Q: The target is molybdopterin synthase subunit MoaD from Acidiphilium.

Target sequence: MKILYFAWLRERIGHAEDTIDPPDSVTTIGEMTEYLAGLSPAHQRAFANRDAIKTALDQVFAPPETPLGDARELAYFPPFTGG

Starting minibinder sequence: HMRRYVFQFPGATAEVLGYVLDEDLVAAVFFLLEDADGNEQQYYVSFKLELDEGDEDLSDDELELLVVAQARPKIAAFVARLQAQ

Modelled complex:
């Protein structure tokens, strides 16, 4: 699965993407977020306020309880500019 | 708050919800898509924002307009691909 980081998440992590083969225990977006937060100190700092972060599977926004399923991409966004 | 941007496409309407942009000019633009049946879903498109020389002093409103203007063809292409599935 490709993990995409945008805006200040990308800047804090230091690269635009990761390729992750998640363990069997990681089945939802929220579980993947916890897994990614543990990958490095940069990931831990970038994901410190998880509630502010938005997620999309294959370009479709989805909440943390959403199963990863057969999705190819998971994208992470900080709060966006706009209403 | 953003201005309201709504794009009409064959069989669908897209309303821009917001965007993010980083120092490398990588943009992601968020939109709500409503199809002809009234189903709604939120998507994003991403692209590298193209700036003309001298654009470094854009106001927030000018930057917003530029981001949304460049997003429109990306959104159109995404909607067309989605509808072809």
């Amino acid at each position: 699965m490709k993990i995409l980081y945008f805006a200040w998440l990308r800047e804090r992590i230091g690269h635009a993407e990761d390729t992750i083969d998640p363990p069997d225990s990681v089945t939802t977006i929220g579980e993947m977020t916890e897994y990614l937060a543990g990958l490095s100190p940069a990931h831990q700092r970038a994901f410190a306020n998880r509630d502010a972060i938005k997620t999309a599977l294959d370009q479709v926004f989805a909440p943390p309880e959403t199963p990863l399923g057969d999705a190819r991409e998971l994208a992470y966004f900080p709060p966006f500019t706009g209403g | 708050h953003m201005r309201r941007y709504v794009f009409q496409f064959p069989g669908a309407t897209a309303e821009v919800l917001g965007y993010v942009l980083d120092e490398d000019l990588v943009a992601a633009v968020f939109f709500l898509l409503e199809d002809a049946d009234g189903n709604e879903q939120q998507y994003y498109v991403s692209f590298k924002l193209e700036l003309d020389e001298g654009d470094e002093d854009l106001s927030d409103d000018e930057l917003e307009l530029l981001v949304v203007a460049q997003a429109r063809p990306k959104i159109a292409a995404f909607v067309a691909r989605l509808q072809a599935q």

A: All structures and binding effects here are computed predictions that experiments would have to confirm.

Q: The first candidate makes the binder substitutions F30M, Q42E and Y43R. What happens?

A: The modelled interface improves, and this becomes the reference, the design that further substitutions build on. On strand 3, M30 keeps the phenylalanine's contacts with target F61 and F80 but trades F77 for K54. On strand 4, E42 retains the backbone hydrogen bond to target F61, and R43 still lies against target V60, although binder Q41 loses touch with it. No single substitution can be credited.

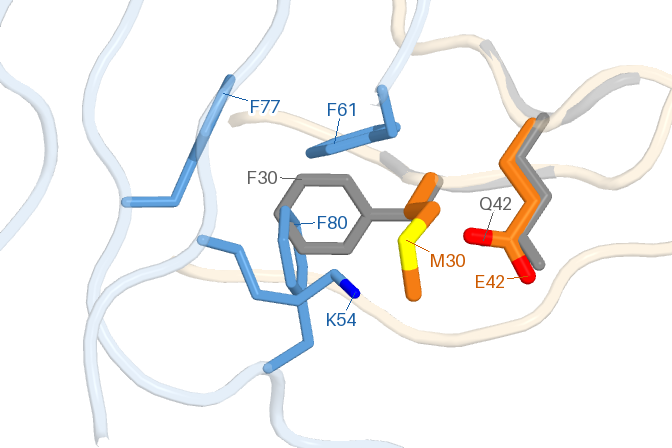
F30M and Q42E are shown near target K54, F61, F77 and F80, with old side chains gray, new ones orange and target residues blue. Only one of the repeated predictions is pictured each time, with dashes for its possible hydrogen bonds; the text goes by what most predictions agree on, which may be fewer bonds.

Q: What about G18N with Y44L?

A: That candidate ranks far lower, with no reliable placement on the target. Binder G18 only grazes target F80 and T81. By contrast, binder Y44 on strand 4 nestles against target F6, A56, Q59, F61, A75 and F77, so losing its ring is the likelier cause.

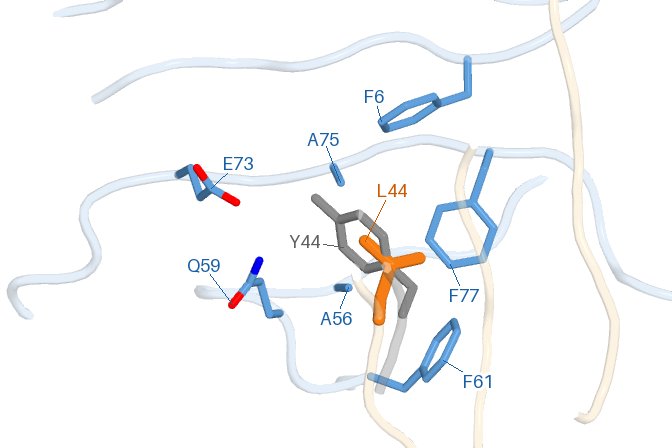
Y44L is shown among target F6, A56, Q59, F61, A75 and F77.

Q: How do V20I and M30N fare together?

A: Computed binding goes up, and both join the reference. On strand 2, the larger I20 keeps target P78 and F80, leaves A7 and reaches F6 and F77. Binder N30 stays against target F61 and F80 but no longer meets K54. Isoleucine may fill this hydrophobic patch better, though the two effects are not separated.

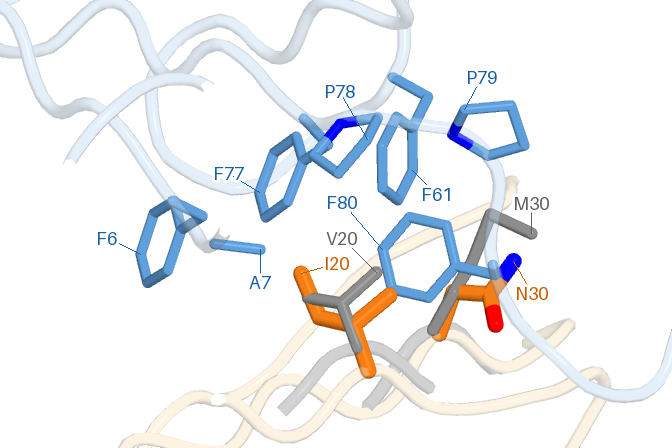
V20I and M30N appear with target F6, F61, F77, P78 and F80.

Q: And E42F with F78W?

A: The modelled interface deteriorates sharply. In the current reference, binder E42 forms a salt bridge with target K54, which phenylalanine cannot make. On helix 1, W78 still touches target Q59, but binder Y44 loses a hydrogen bond to that residue. Either loss could contribute.

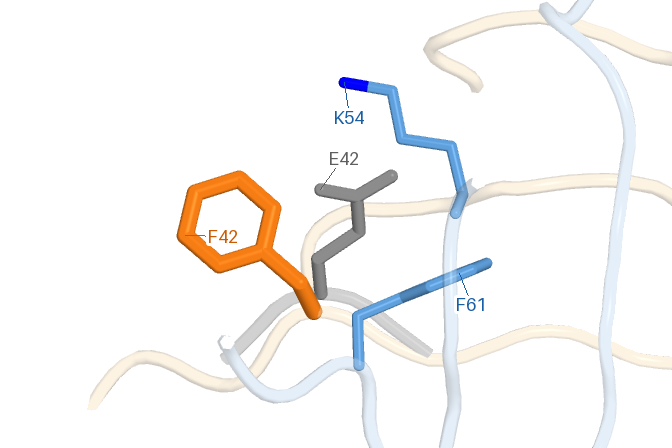
E42F is drawn beside target K54 and F61.

Q: What comes of L17H, R43Y and S46L?

A: Computed binding goes down a long way. The substituted positions keep their target neighbors: 17 skims the tail from T81 to G83, 43 meets V60, and 46 meets F6. However, binder V26, A28 and Y44 all lose target F6, while binder Q41 gains a hydrogen bond to the backbone of target F61. Perhaps the bulkier L46 crowds the other side chains off F6.

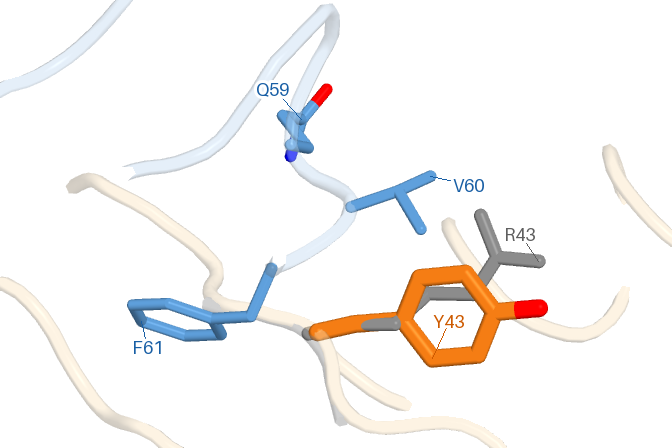
R43Y is shown with target Q59, V60 and F61.

Q: What does Y44L do by itself?

A: It ranks far lower, again without a dependable bound arrangement. This substitution is therefore enough to do the damage without G18N. Leucine is hydrophobic, but presumably too short and branched to replace a flat ring among target F6, F61 and F77.

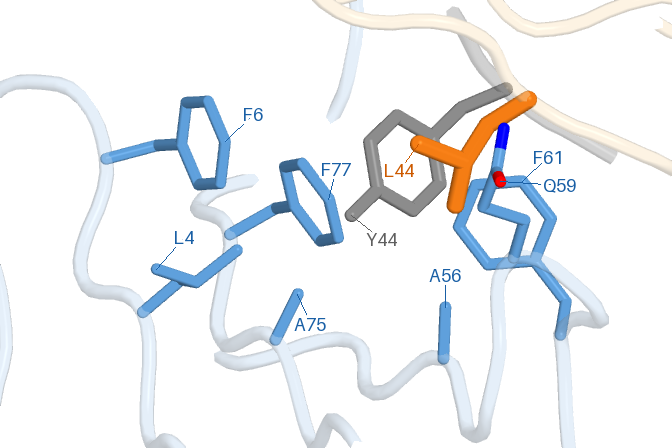
Y44L appears with target L4, F6, A56, Q59, F61, A75 and F77.

Q: Suppose the substitutions are N30F and Y44M?

A: Computed binding goes down steeply, and the placement is too uncertain to read new contacts. Binder N30 normally sits by target F61 and F80, where the starting design accommodates phenylalanine. Suspicion thus falls on M44, whose flexible chain lacks tyrosine's broad face.

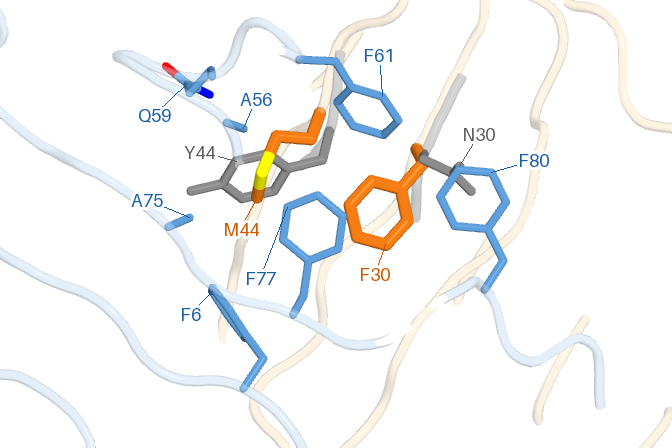
Y44M and N30F are drawn with target F6, Q59, F61, F77 and F80.

Q: What follows from E42L on its own?

A: The modelled interface deteriorates severely. Binder L42 still rests against target F61 and pairs with its backbone, but the salt bridge to target K54 is gone. With no other substitution involved, this suggests that the position needs glutamate's negative charge opposite the lysine, which a hydrophobic side chain cannot supply.

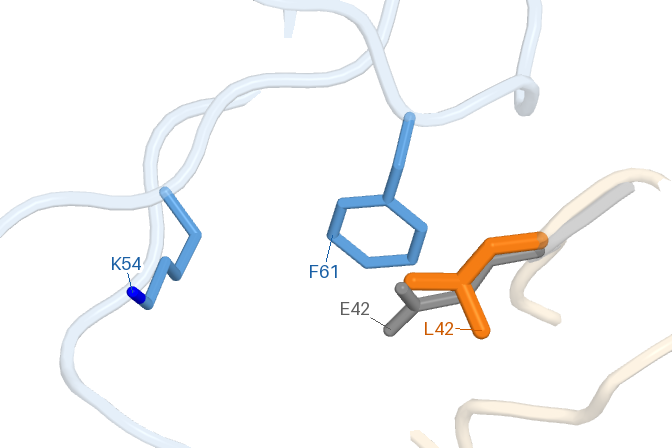
E42L is shown next to target K54 and F61.

Q: How does Y44T with V45F compare?

A: This candidate ranks far lower and has no trustworthy docked position. Binder V45 only brushes target Q59, so it has little contact to lose. The small, polar T44 probably cannot cover the surface that tyrosine does, although the bulk of F45 could also hurt.

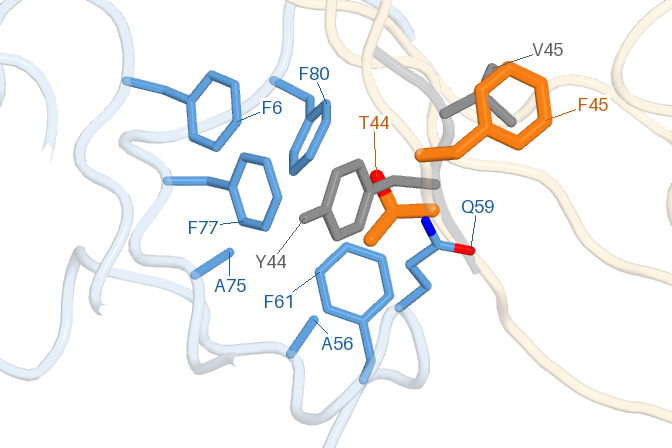
Y44T and V45F are shown near target F6, A56, Q59, F61 and F77.

Q: What is the effect of F78M?

A: The modelled interface improves greatly, and M78 enters the reference. This helix position touches target Q59 before and after, and binder R43 now reaches Q59 too. A slimmer, flexible side chain may let its neighbors settle around the glutamine, though the contact change is modest for so large a gain.

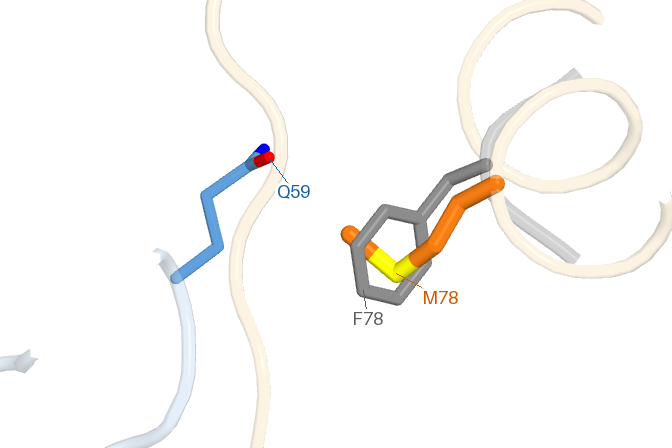
F78M is drawn next to target Q59.

Q: What about H1Y and M2N, at the binder's N-terminus?

A: Computed binding goes down markedly. Neither histidine nor tyrosine at position 1 holds a stable contact, but N2 gives up the methionine's contact with target G82, and the binder shifts on the target. Methionine may help anchor the target's tail in a way the shorter, polar asparagine cannot, but it is not tested alone.

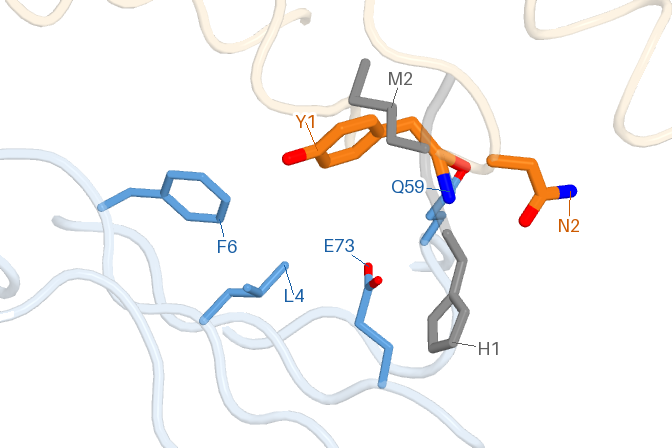
M2N and H1Y are shown with target L4, F6, Q59 and E73, the reference binder overlaid on the candidate's pose.

Q: Where do E23I, N30E and V45L leave the design?

A: It ranks lower. Binder E30 gains a salt bridge with target K54 while keeping F61 and F80. Loop position 23 still has no lasting contact, and position 45 still only grazes target Q59. These contacts do not explain the decline, but they show that adding a salt bridge need not raise a candidate's rank.

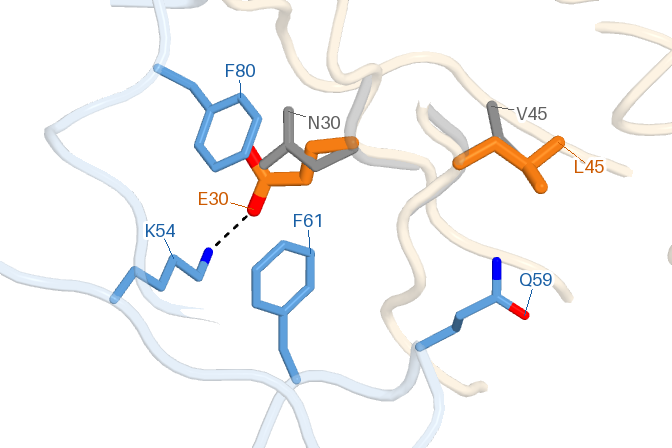
N30E and V45L appear with target K54, Q59, F61 and F80.

Q: And I20L alone?

A: Computed binding is essentially unchanged, so the reference keeps I20. Both side chains meet target F77, P78 and F80. Leucine picks up target A7 in place of P79, which isoleucine touches in this reference, and binder Y19 stops resting against target T81. The patch seems to accept either hydrophobic shape.

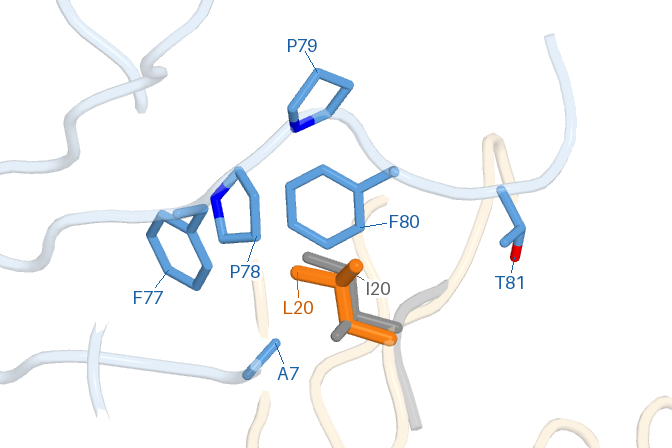
I20L is shown with target A7, F77, P78, P79, F80 and T81.

Q: What happens with E42H and V45L?

A: The modelled interface deteriorates badly. H42 keeps the backbone pairing with target F61 but loses the salt bridge to K54, while L45 remains peripheral. Binder Q41 loses target V60, binder R43 loses target Q59, and binder Y44 exchanges a hydrogen bond to target Q59 for one to E73. Removing the negative charge plausibly loosens this whole strand's hold.

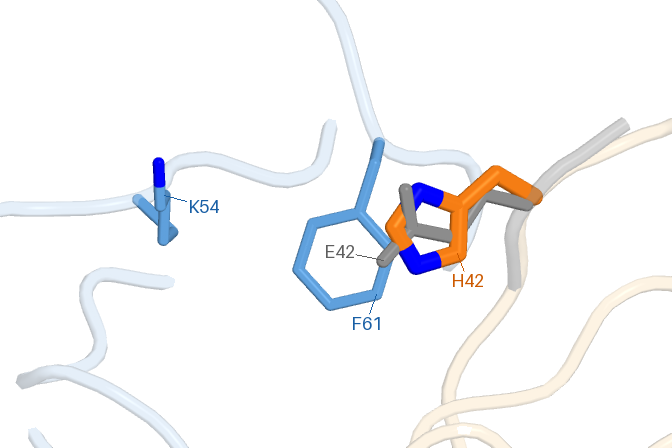
E42H appears beside target K54 and F61.

Q: How about I20E with A28T?

A: The pair ranks far lower. E20 gains hydrogen bonds to target T81 but leaves F77, P78 and P79, and binder Y19 no longer leans on T81. On strand 3, T28 keeps target F77 but swaps F6 for F80. The new polar contacts apparently do not repay the lost hydrophobic packing, though the blame cannot be divided.

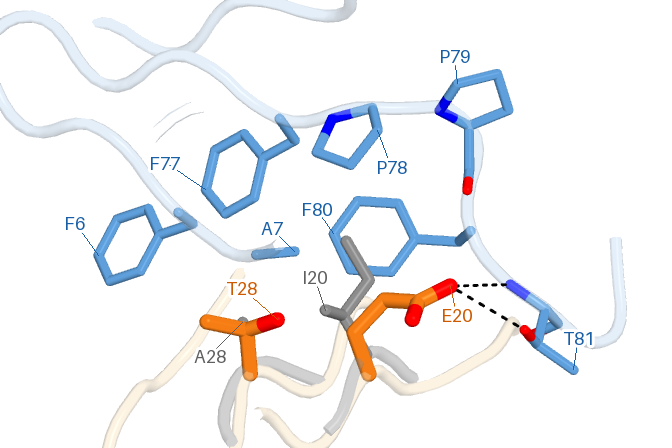
I20E and A28T are drawn with target F6, F77, P78, P79, F80 and T81.

Q: What do D22H, D24Y and Y44L give?

A: Computed binding goes down heavily, with no credible bound geometry. Binder D22 on strand 2 and D24 in the adjoining loop both form salt bridges with target R10 in the reference, and these substitutions remove both charges. Since Y44L alone has a similar effect, the value of the aspartates remains unknown.

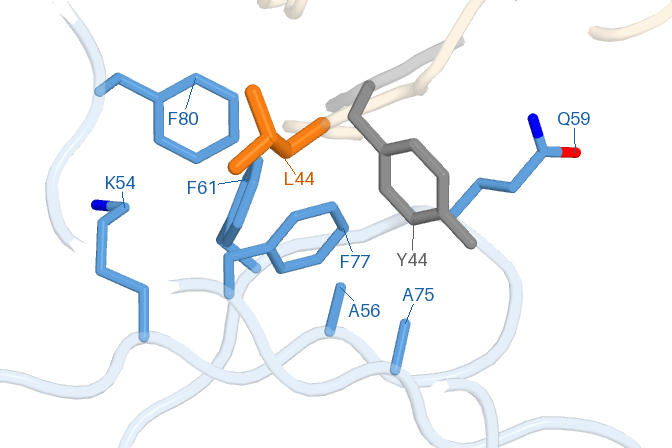
Y44L is shown with target A56, Q59, F61, A75 and F77, the candidate overlaid on the reference's pose.

Q: Which design ranks highest overall?

A: The one carrying V20I, F30N, Q42E, Y43R and F78M relative to the start. It ranks far higher than the starting binder, and its interface is predicted with confidence.

Final sequence: HMRRYVFQFPGATAEVLGYILDEDLVAAVNFLLEDADGNEQERYVSFKLELDEGDEDLSDDELELLVVAQARPKIAAMVARLQAQ

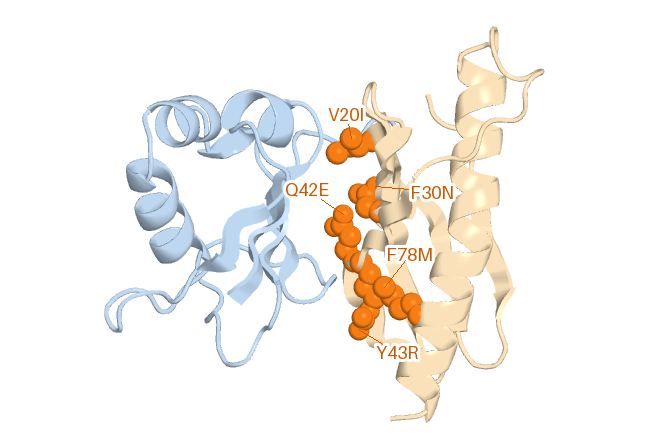
The whole final complex has the target in pale blue, the binder in pale orange and the side chains that differ from the start as orange spheres.

Q: What does this target want from a binder?

A: The predictions favor tyrosine at binder position 44, against target F6, F61 and F77, and glutamate at 42, facing target K54. They also favor isoleucine or leucine at 20 for the target patch from F77 to F80, and methionine over phenylalanine at 78, beside target Q59. Backbone hydrogen bonds join binder Y19, E42 and Y44 to target T81, F61 and Q59, respectively. Binder M2, D22, D24, N30 and R43 seem worth keeping, as do small side chains at 28 and 46, though none is varied alone. The predictions argue against removing the ring at 44 or the charge at 42 and, less certainly, against placing a charge at 20 or crowding target F6.